# A nanobody against an Lrp/AsnC ligand binding domain

The surface we are looking at has three parts: a stretch of helix, the loop that follows it, and an exposed β-strand. It belongs to an Lrp/AsnC ligand binding domain-containing protein from a Paracoccaceae bacterium, and our binder is a nanobody of 121 residues. Nobody has measured binding here; every structure and outcome comes from a prediction model.

Here is the target: MHCVFVQFRCTPGRTYEVATAIYDREIVSELFSTSGEWDLIAKVYVPDGADIGHYLSENLFDVPGISRTLTTMTFKAF

And here is the starting binder: QVQLVESGGGLVQAGGSLRLSCAASGFTSSIISMHWYRQAPGKEREWVAAINWRKGSTHYADSVKGRFTISRDNAKNTVYLQMNSLKPEDTAVYYCNVQVLIDPLEMDSYWGQGTQVTVSS

This is the structural model for those sequences.
Amino acid sequence: MHCVFVQFRCTPGRTYEVATAIYDREIVSELFSTSGEWDLIAKVYVPDGADIGHYLSENLFDVPGISRTLTTMTFKAF
Amino acid sequence: QVQLVESGGGLVQAGGSLRLSCAASGFTSSIISMHWYRQAPGKEREWVAAINWRKGSTHYADSVKGRFTISRDNAKNTVYLQMNSLKPEDTAVYYCNVQVLIDPLEMDSYWGQGTQVTVSS
């Protein structure tokens, strides 16, 4: 498993709906609302050898109300 | 530049059917999903249906389940919405929305200009 963080920008006024739908996909280990230009951040474990963009697209990004995402790769947990 | 062209709207009697199309072009990246939304006069835009591009899995709002069917033609980068058993409350401008993986780590979304659907009683 490989850990990535995904930041989401949501349609204005719909962040709670989007967060519930993202969490219900049951692939997100932690999900937080955030300040700044992004509305949510999720911690996601991706199977080793999977195409990260396709994995997230197939399982997460088709939730209604997500307008943009940015995935941040990680290398080492301390 | 990403472009979305909706078509197939029009005037139809209650109980009738329409098929909407939305063709996507102007991108060099993978489509993640395509969605239909609608907005009636004086109301907020509401989500109607979605299709995951690679898996083909479909999802519907409760208000349209059993009456509307979303489908795709991957070769034409086109999504369809088959609307059956139409009711006056389905009257709205229908918008196409596409989510695109613009690089391996970033997704963005784009909107069409909309197509009017009017259902008379």

Numbering runs sequentially along each chain, with no antibody scheme. At the start, the binder's CDR3 pairs with the target strand from S67 to T71, while CDR1 and CDR2 meet the target around S57, E58, F61 and D62. Edits always refer to the binder, and each variant is compared with the working design, the best so far.

## The strand and the helix beside it

The predicted binding call for S33A/L105K is a loss. In CDR1, alanine rests against target D62 as serine did. In CDR3, lysine keeps the backbone hydrogen bond to target T71 but gives up leucine's contact with target M73, and binder M107 loses a hydrogen bond to target T69. A charged tip may suit that methionine poorly, though the two edits can't be separated.

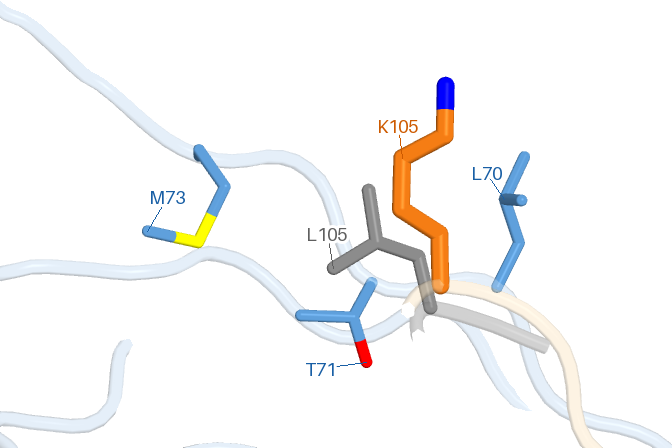
L105K beside target L70, T71 and M73, with the old side chain in gray, the new one in orange and the target's residues in blue. Throughout, dashed lines are the polar contacts of just the one model drawn; the discussion ignores those that don't recur across predictions.

The thing to know about K55R/M107I is that it greatly weakens the predicted interaction. Binder K55 normally leans on target E58, while binder M107 lies against target F61, I66 and the strand, pairing its backbone with T69. The variant has no reliable placement, so we have no new contacts to read. Isoleucine branches close to the backbone and may fit that site badly.

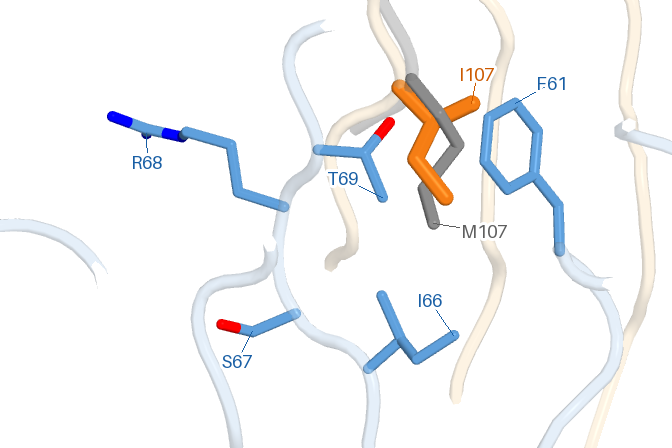
M107I with target F61, I66 and S67 to T69.

The I32V/M107W form of the binder is predicted to grip the target far less tightly. Again the model can't settle on a complex. Both original side chains touch target F61, so shrinking one and greatly enlarging the other may upset the packing around that ring.

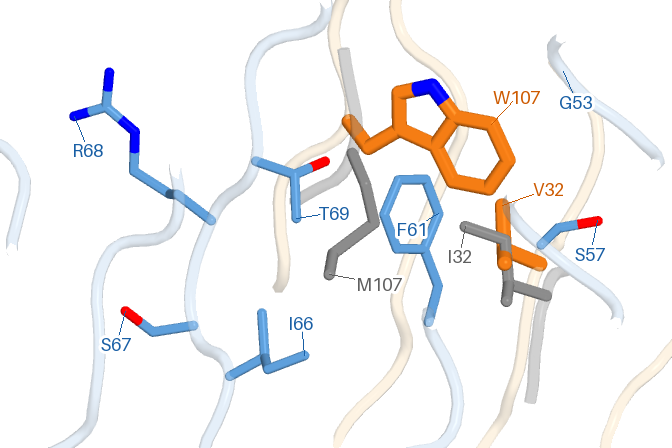
M107W and I32V near target S57, F61, I66 and T69.

For N52K/L105K, the model expects binding to fall sharply. No convincing arrangement emerges. Lysine at binder 105 still allowed one earlier, so suspicion falls on CDR2. There, binder N52 hydrogen bonds to target D62 and the backbone of target S57 and E58, a short-range network that a long lysine is unlikely to reproduce.

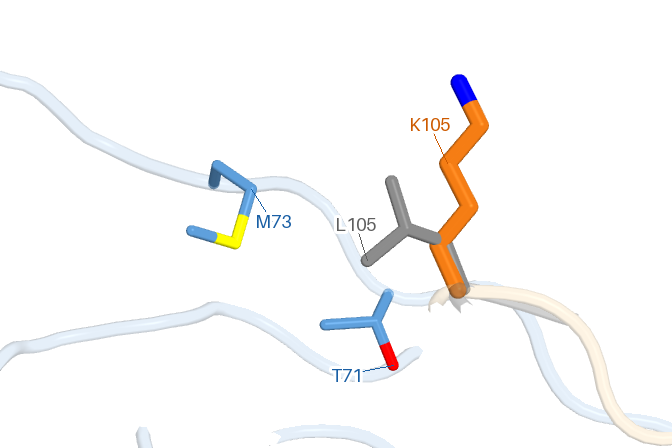
L105K next to target T71 and M73.

Now, when it comes to L105W/S109N, predicted binding gets much worse. These positions bracket the paired strand, with binder L105 at target T71 and binder S109 at target S67. Larger side chains might disturb the pairing, but without a trustworthy complex we can't tell which end suffers.

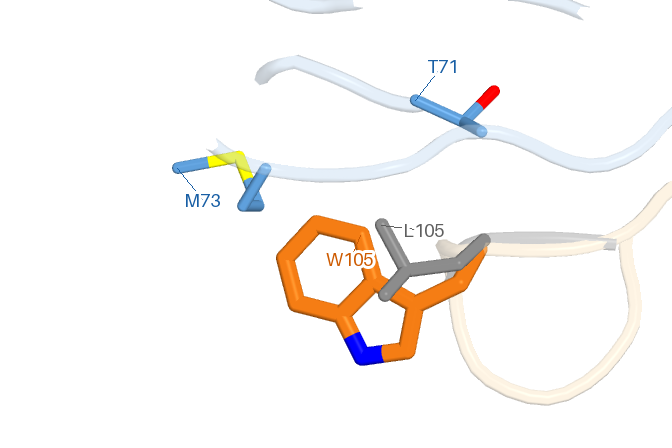
L105W next to target T71 and M73.

## The rim and the central loop

If this binder is edited by S57T/D103T, it is expected to bind more strongly. Neither position, one in CDR2 and one in CDR3, touches the target consistently before or after. Binder R54 even loses some packing against target E58, while keeping its salt bridge. The contacts don't explain the gain. Both edits go into the working design.

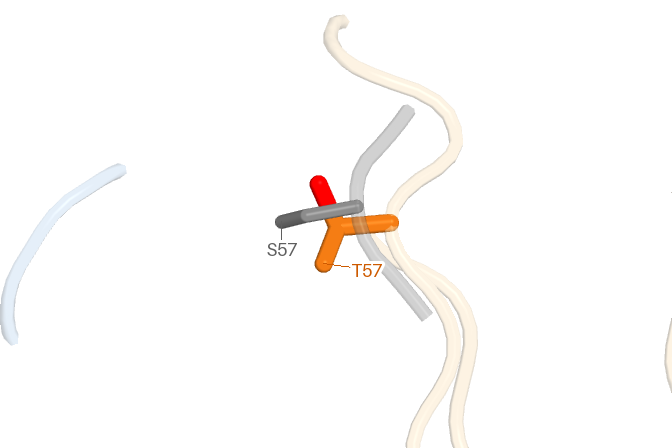
Binder edit S57T, with no target residue close enough to be drawn.

The predicted call for L101V/S109N is a large loss. Asparagine keeps serine's contacts with target S67, but the shorter valine no longer reaches target G53. Binder Q99 also loses its hydrogen bond to the backbone of target F61, and new packing on target D62 and P64 doesn't compensate. Glycine leaves a helix surface open, and covering it probably takes some reach.

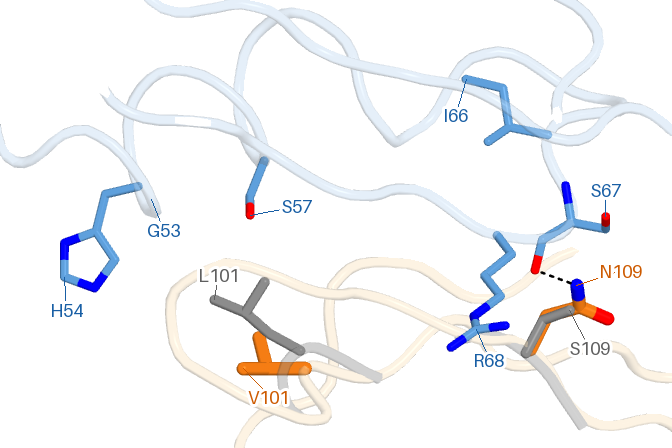
S109N and L101V with target G53, H54, S57 and S67.

The thing to know about Q99W/L105Y is that the modelled interaction becomes much weaker. Tryptophan replaces a CDR3 glutamine that hydrogen bonds to the backbone of target F61 and I66, and tyrosine replaces the leucine on target M73. Either ring could crowd the interface, but the binder's position is too uncertain to say.

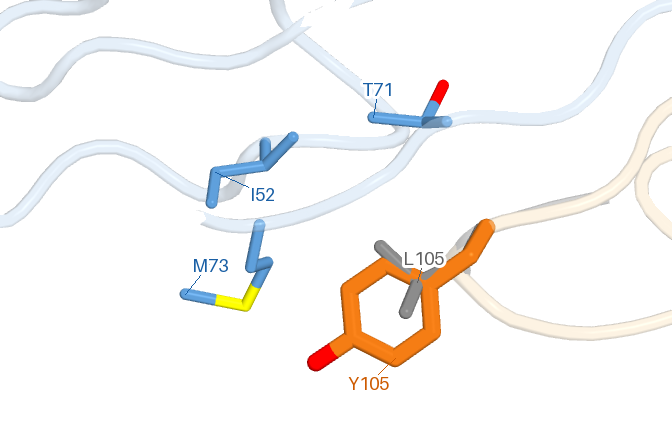
L105Y near target I52, T71 and M73.

The H35F/M107Y form is expected to hold the target far less tightly. Binder H35, in CDR1, only grazes the target loop from D62 to P64, whereas binder M107 is closely surrounded. With no dependable complex, we can only suspect that tyrosine's ring and hydroxyl fit poorly near target F61 and I66.

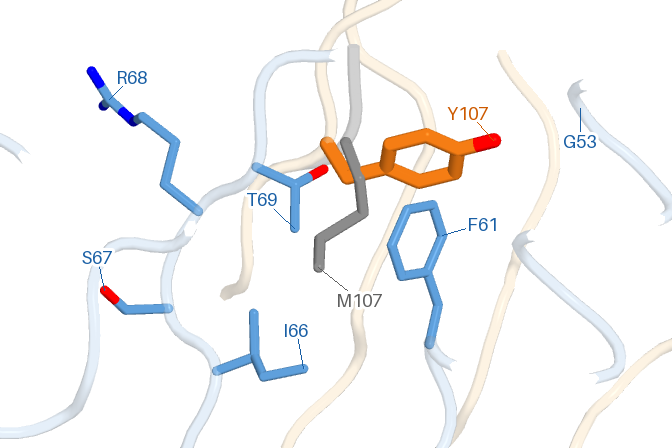
M107Y among target F61, I66 and S67 to T69.

For M107I/D108L, the model expects a steep fall in binding. Leucine can't make the salt bridge that binder D108 forms with target R68. Still, this is the second variant with isoleucine at binder 107 that the model can't place, which makes that shared edit the likelier cause.

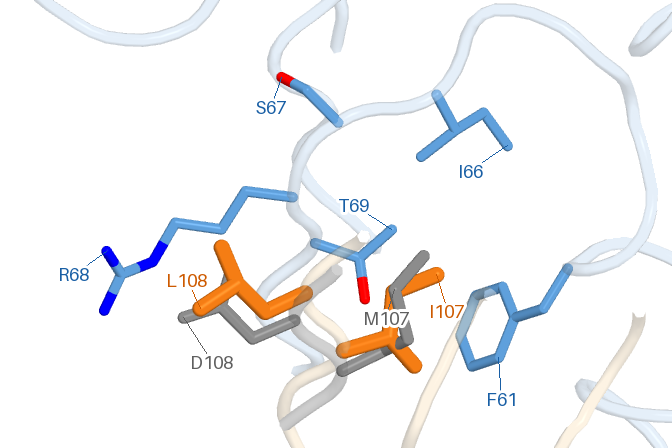
M107I and D108L with target F61, I66, R68 and T69.

Now, with R54Y/Q99R, predicted binding gets worse. Tyrosine in CDR2 gives up the salt bridge to target E58 and finds no lasting replacement. Arginine at binder 99 keeps glutamine's hydrogen bonds, adds one to the backbone of target V63 and presses against target I66. The cost may be the lost charge pair, or a large charged group squeezed against the loop.

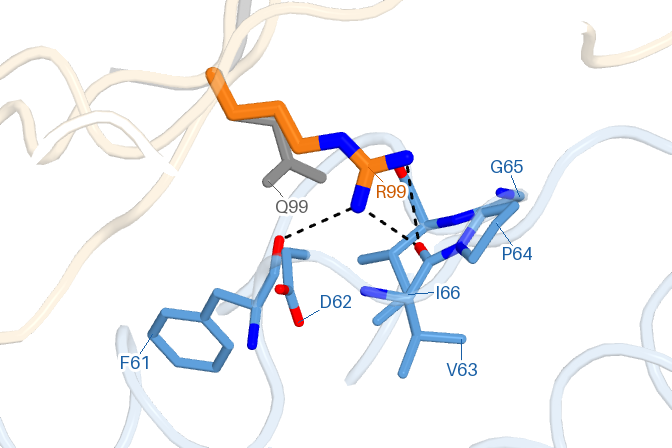
Q99R beside the target loop from F61 to I66.

If the binder is edited by S29D/Q99G, it is predicted to bind far more strongly. Binder position 29, in CDR1, stays clear of the target, and glycine abandons glutamine's hydrogen bonds altogether. Yet the neighbours make new contacts: binder H35 with target P64, binder N52 with target D62, and binder L101 with target F61. Removing the side chain plausibly lets the loop settle closer, which would fit the results with tryptophan and arginine, though S29D may contribute. We carry both edits forward.

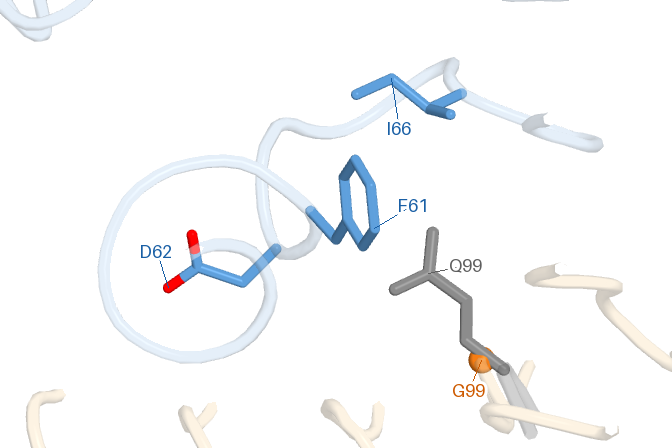
Q99G near target F61, D62 and I66.

## Around target F61 and R68

The computed call for L105Y/M107D is a large loss. The model finds no arrangement it trusts. Aspartate would put a negative charge where methionine covers the nonpolar target F61 and I66, which is probably costly. Tyrosine at binder 105 has now appeared in two such variants, so it remains suspect too.

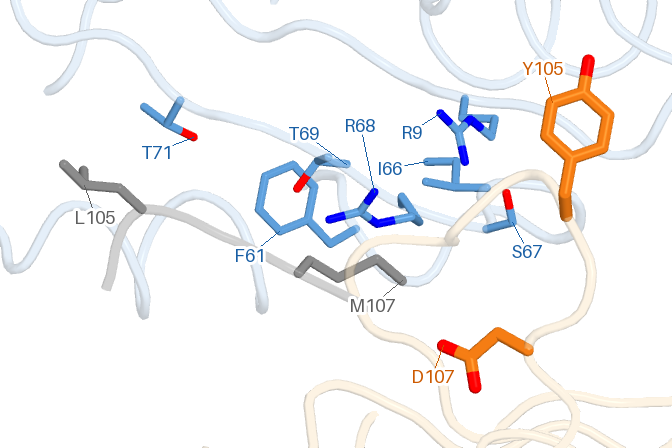
M107D and L105Y, with the variant laid onto the earlier design's pose, near target F61, I66, T69 and T71.

The thing to know about I32V/T58I is that it strengthens the predicted interaction. Valine touches target S57 and F61 just as isoleucine did, and binder position 58, in CDR2, has no regular target contact either way. So the contacts leave this gain unexplained. It does suggest that tryptophan was the trouble in I32V/M107W. Both edits join the working design.

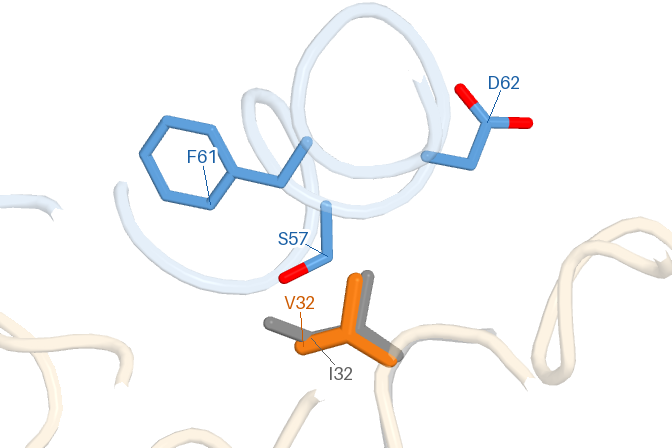
I32V with target S57, F61 and D62.

The V32I/M107F form is modelled to grip less tightly. Phenylalanine reaches the same target residues as methionine, so a ring can fit here. However, one hydrogen bond to target T69 disappears, the restored isoleucine misses target F61, and binder E106 loses its salt bridge to target R68. A rigid ring may displace neighbours that flexible methionine accommodates, although the reversal at binder 32 could share the blame.

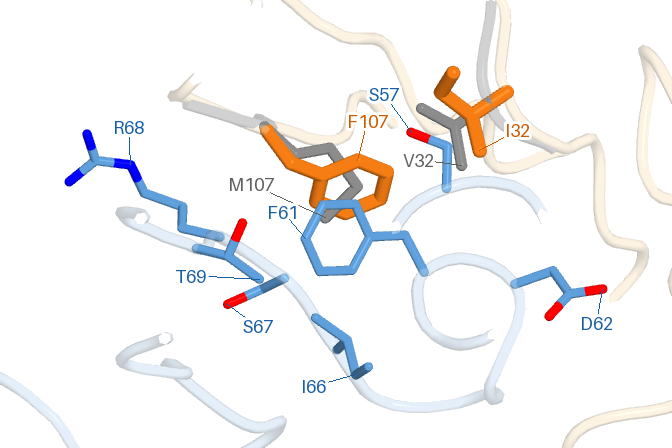
M107F and V32I with target S57, F61, I66, R68 and T69.

For D108R/S109G, the model expects binding to hold about level. That is striking, because arginine replaces a salt bridge to target R68 with a nearby like charge. Glycine sheds serine's other contacts with target S67 but keeps the backbone pairing. Unless the edits offset each other, this end of CDR3 seems to depend more on its backbone than its side chains. The working design is unchanged.

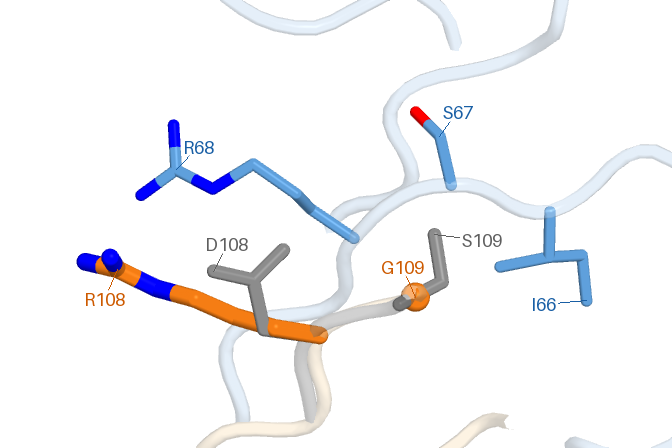
D108R and S109G beside target I66, S67 and R68.

Now, when it comes to S33N/L101Y, predicted binding stays roughly where it was. Asparagine adds a hydrogen bond to the backbone of target F61. Tyrosine keeps leucine's packing, extends to target S57 and hydrogen bonds to the backbone of target G53. Meanwhile, binder V32 leaves target F61, binder H35 shifts from target P64 to D62, and binder N52 loses its hydrogen bond to target E58. It looks like an even trade, and neither edit is kept.

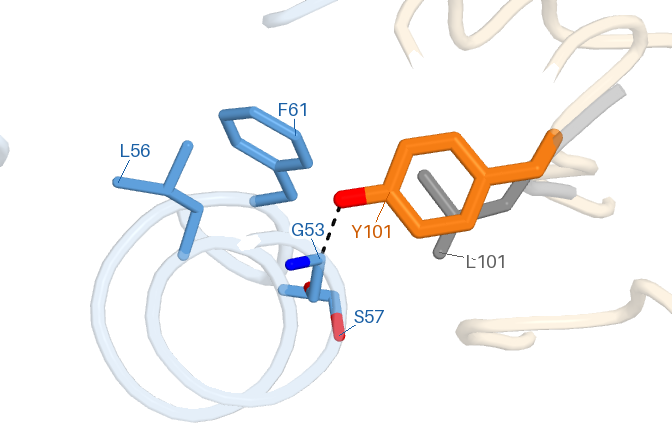
L101Y against target G53, L56, S57 and F61.

If we edit the binder by N52Y/D108E, it is expected to bind much less strongly. Glutamate preserves the salt bridge to target R68. Tyrosine, however, swaps asparagine's hydrogen bonds to target S57, E58 and D62 for packing along the loop and a bond to the backbone of target V63. Binder V32, S33 and H35 all lose contacts. Together with the lysine result, this suggests that binder 52 needs a compact polar side chain.

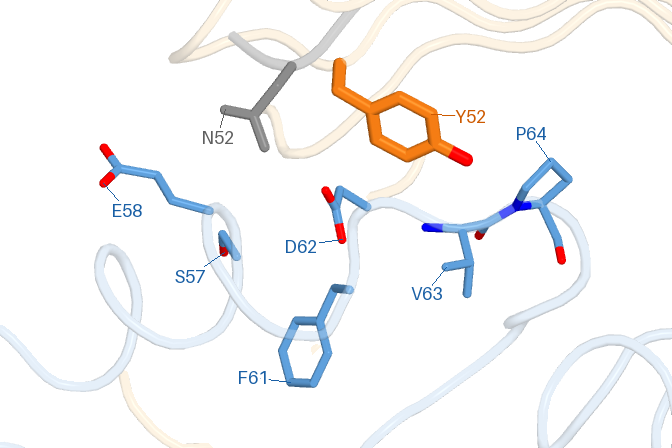
N52Y with target S57, E58 and F61 to P64.

The predicted call for I102L/S109A is essentially no change. Binder position 102, in CDR3, has no persistent target contact with either side chain. Alanine loses serine's extra hydrogen bond but still pairs with and touches target S67. Binder E106 also lets go of target R68, again hinting that individual salt bridges there are dispensable. The working design stays as it is.

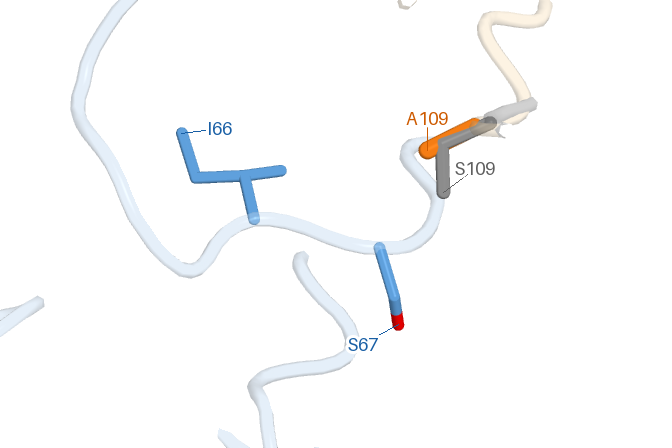
S109A beside target I66 and S67.

## The whole interface

The best design overall carries S29D/I32V/S57T/T58I/Q99G/D103T. It is predicted to bind far better than the start, with a confidently modelled interface.

Here is its sequence: QVQLVESGGGLVQAGGSLRLSCAASGFTDSIVSMHWYRQAPGKEREWVAAINWRKGTIHYADSVKGRFTISRDNAKNTVYLQMNSLKPEDTAVYYCNVGVLITPLEMDSYWGQGTQVTVSS

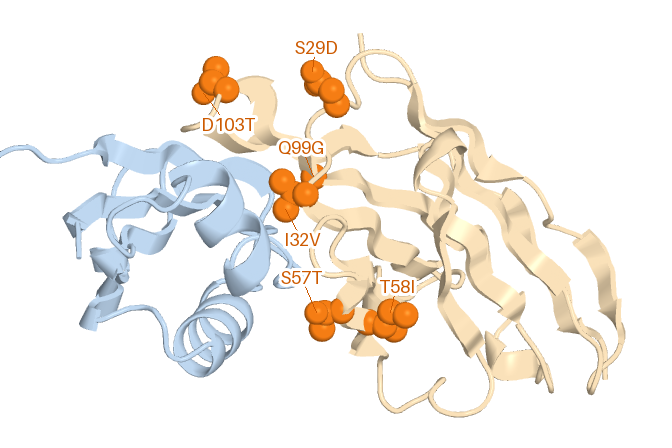
The final complex, with the target in pale blue, the binder in pale orange and the side chains that differ from the start as orange spheres.

So what does this target want? Remember that edits came in pairs, so each preference is an inference. Along the target strand, the predictions favor backbone pairing from binder 105, 107 and 109, with leucine at 105 against target M73 and flexible methionine at 107 against target F61 and I66. Every variant that replaced either one fared worse. Small residues suffice at binder 109, and the charge at binder 108 appears negotiable.

At the helix and loop, the predictions favor asparagine at binder 52 for its hydrogen bonds, arginine at binder 54 opposite target E58, and a small nonpolar residue such as valine at binder 32. Binder 101 seems to need enough reach to cover target G53 and F61, as leucine and tyrosine do, while binder 99 does best as glycine, leaving room for the target loop. The predictions argue against bulk at binder 52 or 99, against rings or charges at binder 105 and 107, against isoleucine at 107, and against assuming that an extra hydrogen bond means a better design.